Interviewer: The target is a DUF6968 domain-containing protein from Luteimonas, possibly just one domain.

Target sequence: MPATALPPIPTGFTRTVAERAFTCREHGRDVPVRVEFGEPRRDVAVVNGTDWRCPLRLSVGGTVTLRQAMGVDSLQALQLAFEVARAELAALAGRDGVELHYLDEPVDTSRQGWERGLA

Starting binder: MLEELSEEEREIARRLLRRYLIDESRLVAVRFHFEGDELKNGRIDYEDEDGEVRASMFSNELLR

The predicted pose of the binder on its target:
Amino acid sequence: MPATALPPIPTGFTRTVAERAFTCREHGRDVPVRVEFGEPRRDVAVVNGTDWRCPLRLSVGGTVTLRQAMGVDSLQALQLAFEVARAELAALAGRDGVELHYLDEPVDTSRQGWERGLA
Amino acid sequence: MLEELSEEEREIARRLLRRYLIDESRLVAVRFHFEGDELKNGRIDYEDEDGEVRASMFSNELLR
């Protein structure tokens, strides 16, 4: 089996199934932030089978970042994708001079605060 | 980078790399989240062929 027998982990998606918009206040300017989740798909080749992937996309102004979570089924991949989103937003909110807002309230990107916000 | 992990974490990381055929030389970061002794998930950041860092998170069932 050649070293290229497995395709790379896919990224990206076409259909957004859920999203949330935030405002990032950066040095007195408002920058739109959007998190989009794609449809979970069983499309990740692994050595002995396929894994489920839930893709997501983070947009900060015009900059797009693609991420994904892998699980043993579609529900697990989807649930873990929410944690990926939390981690990305936490990294953004941790930058110097940045505040992240949702519905005019500061976002709590800790795991506990994030779970409350999704519920 | 793998040398900074515990022996348990290194073994899990090697399984991950083998599962997806990710070259260790492309790793940028590896992190595992435990609650007590229970592994919950892991994350790898690695550099693709275009130099873009791809970040993927894996459930504990995939890491066993």

Designer: All structures and binding outcomes here are computed predictions, not assay measurements.

Interviewer: Are R19N, L21V and M57E together predicted to be favourable for binding?

Designer: Strongly unfavourable, with no reliable placement on the target. Originally, the binder's helix residue R19 pairs with target D51, loop residue L21 touches target L6 and V47, and strand residue M57 rests on target L80, E83 and V84. Glutamate probably suits that greasy, partly acidic patch poorly.

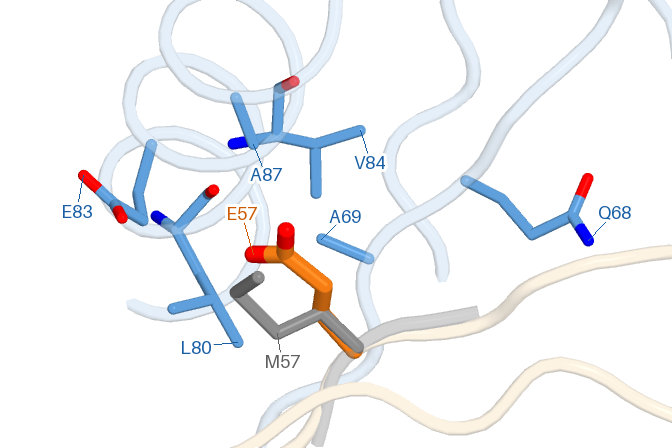
M57E overlaid on the earlier pose near target L80, E83 and V84, with the old side chain gray, the new orange and the target blue. In every panel, a dashed line is a polar contact in that particular model; the text goes by what most predictions agree on, which may be fewer bonds.

Interviewer: With R19L and M57H, is the predicted binding worse than the running best's?

Designer: Yes, far worse, and the pose is uncertain. Leucine cannot form R19's salt bridge, and histidine is more polar than methionine; either could be responsible.

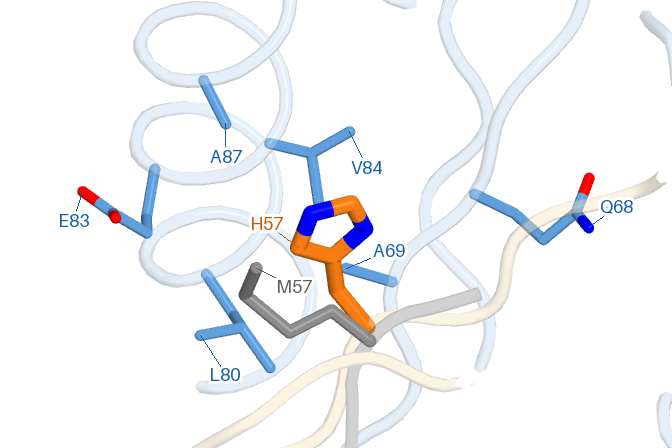
M57H overlaid on the earlier pose near target L80, E83 and V84.

Interviewer: Before I order M57P, F58M and E61L, should I expect them to hurt?

Designer: Yes, predicted binding suffers, and no dependable pose emerges. Proline lacks the backbone NH for M57's strand pairing with target Q68 and M70. Leucine also cannot make loop residue E61's hydrogen bond to target Q76.

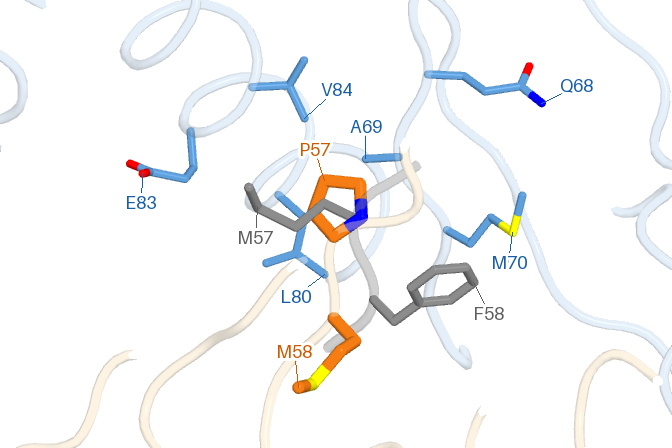
M57P and F58M beside target Q68, M70 and L80.

Interviewer: Are R19M, Y20Q and R54I favourable in the model?

Designer: Very unfavourable, with no convincing placement. The binder's helix residue Y20 normally lies against target I9, V44 and V46 and hydrogen-bonds to D51. Losing its ring and R19's charge plausibly loosens that patch.

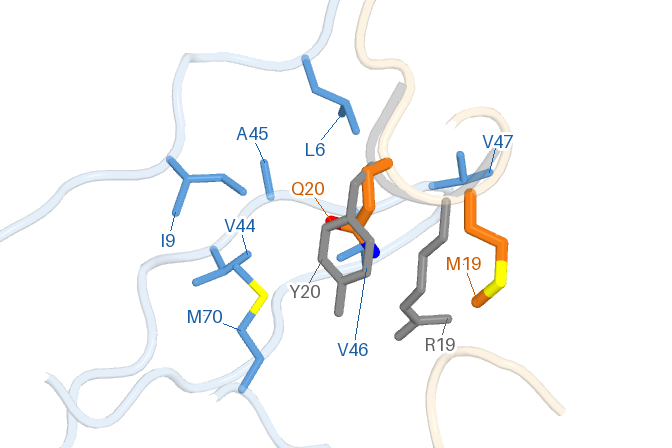
Y20Q and R19M near target I9, V44 and V46.

Interviewer: Do Y20R, R54F and F58K make a worse predicted binder?

Designer: Much worse, and the model cannot settle on a pose. Charges replace rings that touched target V46 and M70, probably a poor match. Strand residue R54, which hydrogen-bonded to target I9's backbone, changes too.

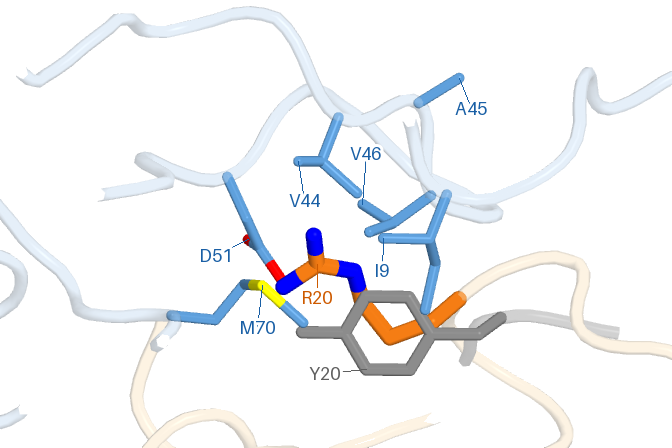
Y20R overlaid on the earlier pose near target I9, V46 and D51.

Interviewer: Would ordering S59P with L62V cost me binding?

Designer: No, they are predicted to help, and this becomes the running best. On the binder's third strand, P59 gives up serine's hydrogen bonds to target M70 and Q76 but nestles against M70, G71, Q76 and L80. Loop residue V62 makes less contact than leucine, so I suspect proline's fit, though neither is isolated.

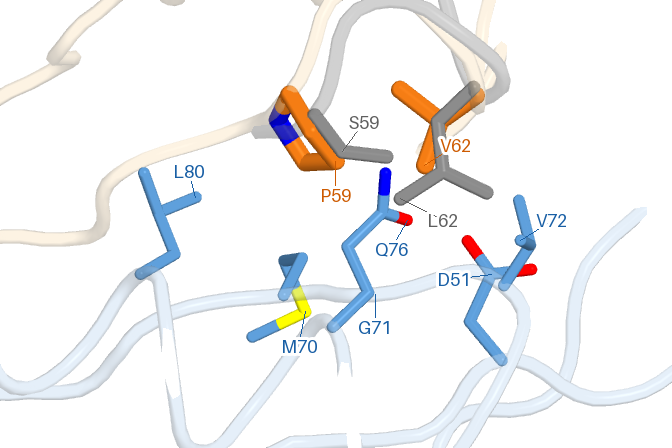
S59P and L62V beside target M70, G71, Q76 and L80.

Interviewer: How does the model rate Y20K, Y46I and M57Y?

Designer: Highly unfavourable, with no trustworthy pose. The binder's Y20 and strand residue Y46 both touched target L6, and both lose their rings. That prevents judging tyrosine at 57 separately.

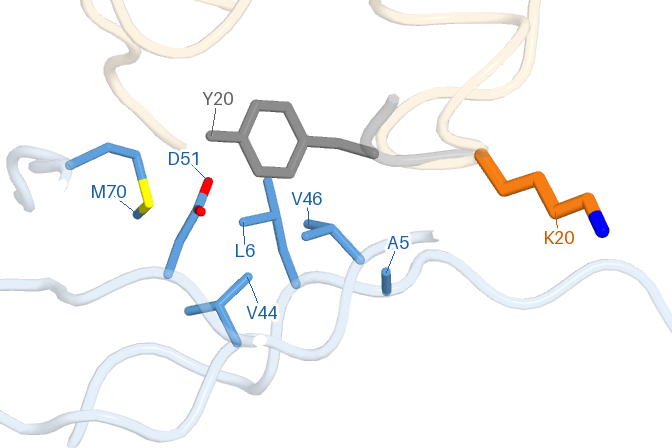
Y20K overlaid on the earlier pose near target L6, V46 and D51.

Interviewer: Is predicted binding weaker after R19L and E61D?

Designer: Yes, far weaker, and the placement is unreliable. Leucine forfeits the salt bridge to target D51, and the shorter aspartate may not reach target Q76.

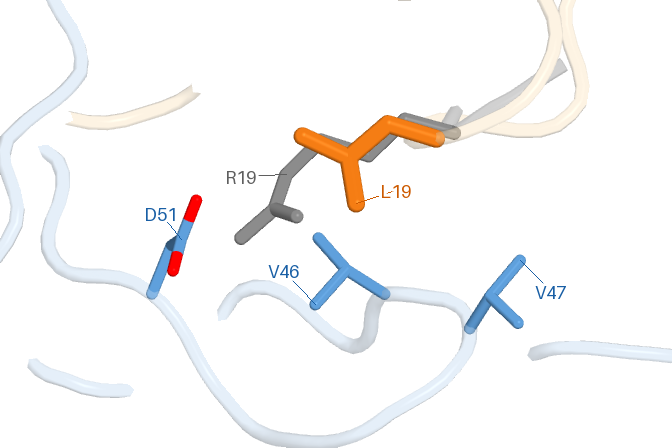
R19L near target V46, V47 and D51.

Interviewer: Should I expect harm if I order Y20I with R43Q?

Designer: Yes, predicted binding drops. I20 only grazes target L6, I9 and V46 and loses the hydrogen bond to D51, suggesting that greasiness alone is insufficient. Strand residue Q43 also loses arginine's salt bridge to target E88.

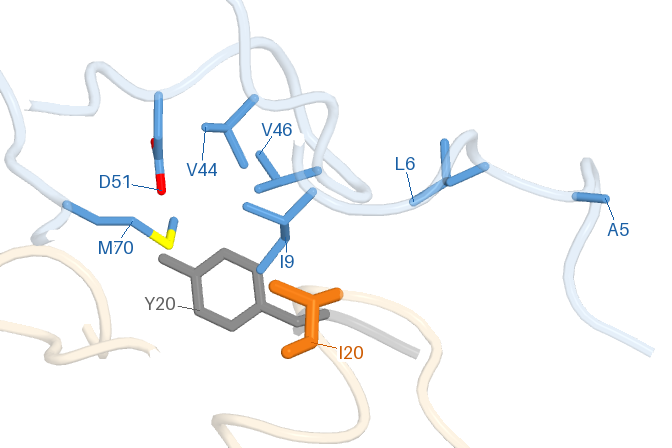
Y20I near target L6, I9, V46 and D51.

Interviewer: Are E35D, S56F and M57W predicted to be favourable?

Designer: Strongly favourable, and all three enter the running best. On the third strand, F56 trades serine's hydrogen bond to target Q68 for packing against I9, Q68 and M70. W57 keeps the backbone pairing and covers target A69, L80 and V84. D35 makes no lasting contact, so the rings probably help by burying nonpolar surface.

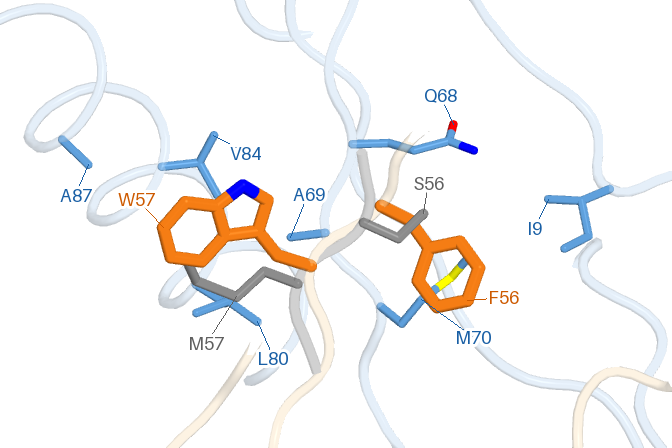
M57W and S56F against target I9, M70, L80 and V84.

Interviewer: Do R54L and E61K bind worse than the running best?

Designer: Yes, in the prediction. L54 hardly reaches target T11, which arginine lay against. K61 still touches target Q76 but loses the hydrogen bond and the contact with V72, which may explain the decline.

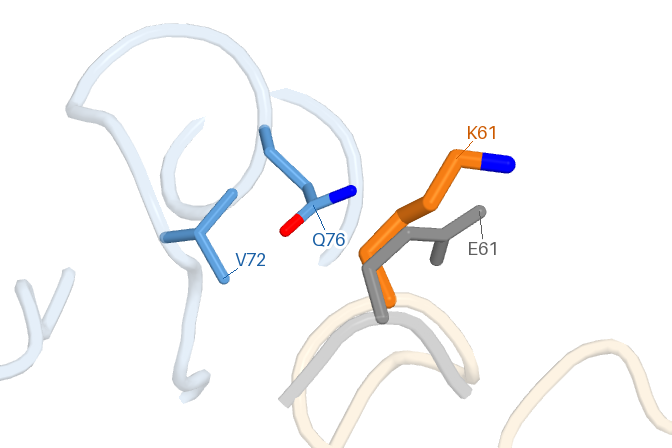
E61K beside target V72 and Q76.

Interviewer: Before ordering H33F, K40Y and E61G, should I expect a penalty?

Designer: Yes, a large predicted one. Without a side chain, G61 scarcely meets target V72 and Q76. Strand residue Y40 newly touches target E83 and R111, but W57 leaves target A69. F33 makes no stable contact.

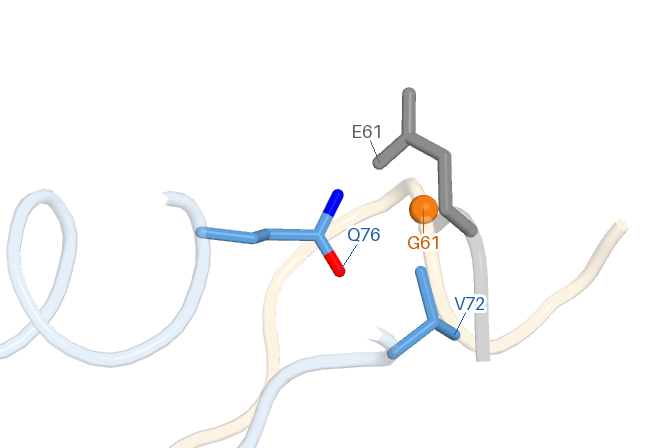
E61G beside target V72 and Q76.

Interviewer: Does the model favour K40Y, N41M and E49D?

Designer: No, they are very unfavourable. Y40 hydrogen-bonds to target E83 and R111, and neighbouring M41 extends from target L80 to E83. However, W57 loses target A69 and L80, so the additions may crowd it. Loop residue D49 has no steady contact.

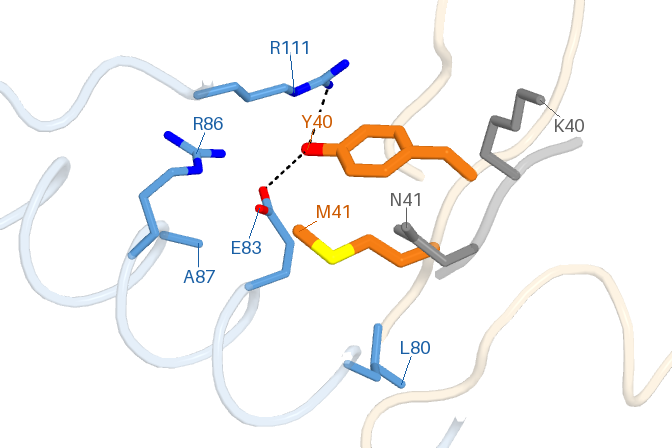
N41M and K40Y near target L80, E83 and R111.

Interviewer: Is the variant with P59T, E61N and V62I a worse predicted binder?

Designer: Yes. I62 gains contacts with target D51, M70 and V72, but T59 keeps only L80 of proline's partners, and N61 loses the hydrogen bond to target Q76. Those losses apparently outweigh the gain.

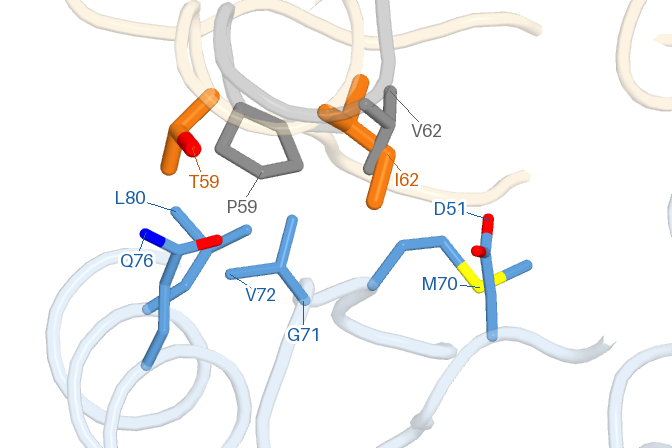
V62I and P59T near target M70, V72, Q76 and L80.

Interviewer: If I order R43E with E49D, does binding suffer?

Designer: No, it is predicted to improve, and both join the running best. Neither new residue holds a steady contact. R43 paired with target E88 but also sat near target R67, so relieving that repulsion may help. W57 also gains target E83. The contacts leave the cause uncertain.

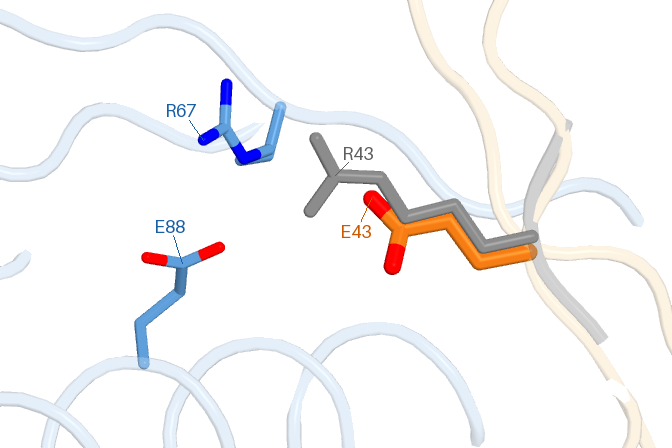
R43E near target R67 and E88.

Interviewer: Are R18E and N41M computed to be favourable?

Designer: Strongly unfavourable. Helix position 18 merely brushes target V47 either way. M41 again reaches target E83 while W57 loses A69, consistent with crowding. The binder's Y20 also loses packing against target I9 and D51.

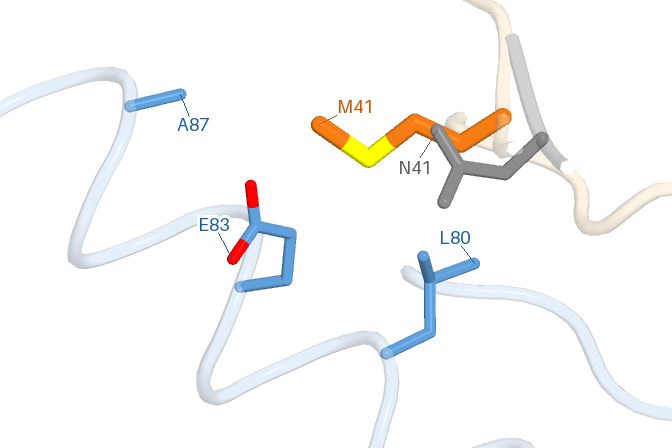
N41M beside target L80, E83 and A87.

Interviewer: Do P59E and E61L leave predicted binding below the running best's?

Designer: Far below. E59 loses proline's contacts with target M70 and G71, while L61 leaves target V72 and cannot hydrogen-bond to Q76. The snug ring and polar partner both seem to be missed.

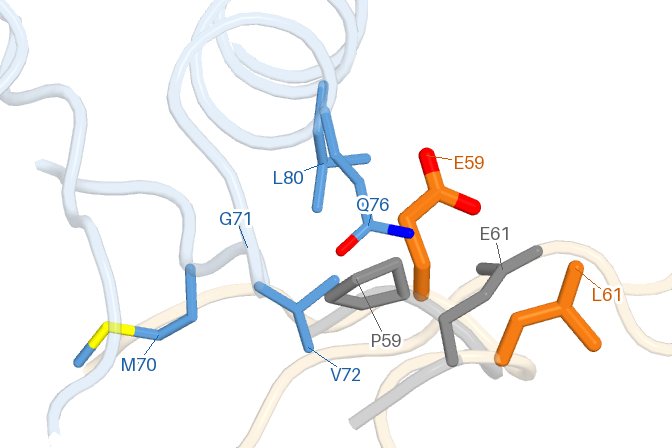
P59E and E61L near target M70, G71, V72 and Q76.

Interviewer: Before R18F and W57S go on the order, do they hurt?

Designer: Yes, modelled binding suffers. F18 now rests on target V47, and S57 preserves the backbone pairing, but serine keeps only L80 of tryptophan's packing partners, losing target A69, E83, V84 and A87. Side-chain bulk appears to matter here.

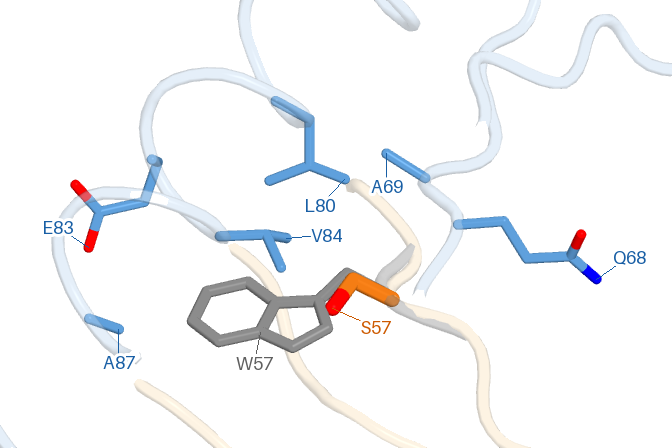
W57S near target A69, L80, V84 and A87.

Interviewer: Are R19S and L21I favourable in the prediction?

Designer: Highly unfavourable. S19 retains the backbone hydrogen bond to target V47 but loses the D51 salt bridge, and Y20 lets go of D51 too. I21 shifts from target T4, A5 and L6 toward V46. Both substitutions plausibly weaken this patch.

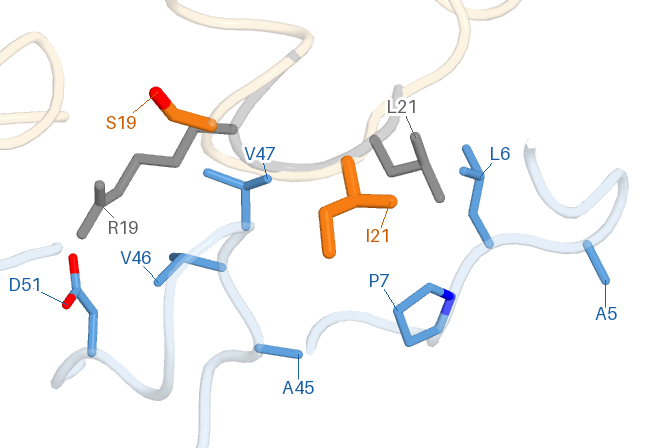
L21I and R19S near target L6, V46, V47 and D51.

Interviewer: Which design is best overall?

Designer: The one carrying E35D, R43E, E49D, S56F, M57W, S59P and V at 62 from L62V. It has a confidently modelled interface and far better predicted binding than the start.

Final binder: MLEELSEEEREIARRLLRRYLIDESRLVAVRFHFDGDELKNGEIDYEDDDGEVRAFWFPNEVLR

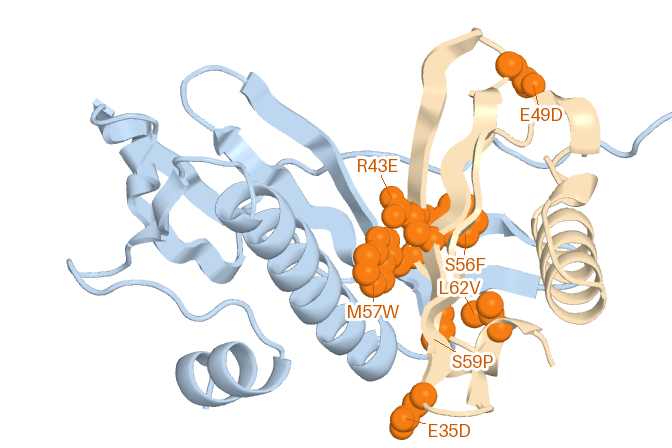
The final complex, with the target pale blue, the binder pale orange and side chains differing from the start as orange spheres.

Interviewer: What does this target want from a binder?

Designer: The predictions favour a binder strand paired with target Q68 and M70, carrying large nonpolar side chains: F56 against target I9 and M70, and W57 over A69, L80, V84 and A87. Next come a compact P59 and an E61 that hydrogen-bonds to target Q76. At the other patch, they favour R19 and Y20 engaging target V46 and D51, with L21 against L6 and V47.

They disfavour replacing those residues, particularly with small, charged or backbone-disrupting ones at 57, or adding hydrophobic bulk at binder positions 40 and 41. A positive charge near target R67 may also be best avoided. Since substitutions always come in groups, each individual preference remains an inference.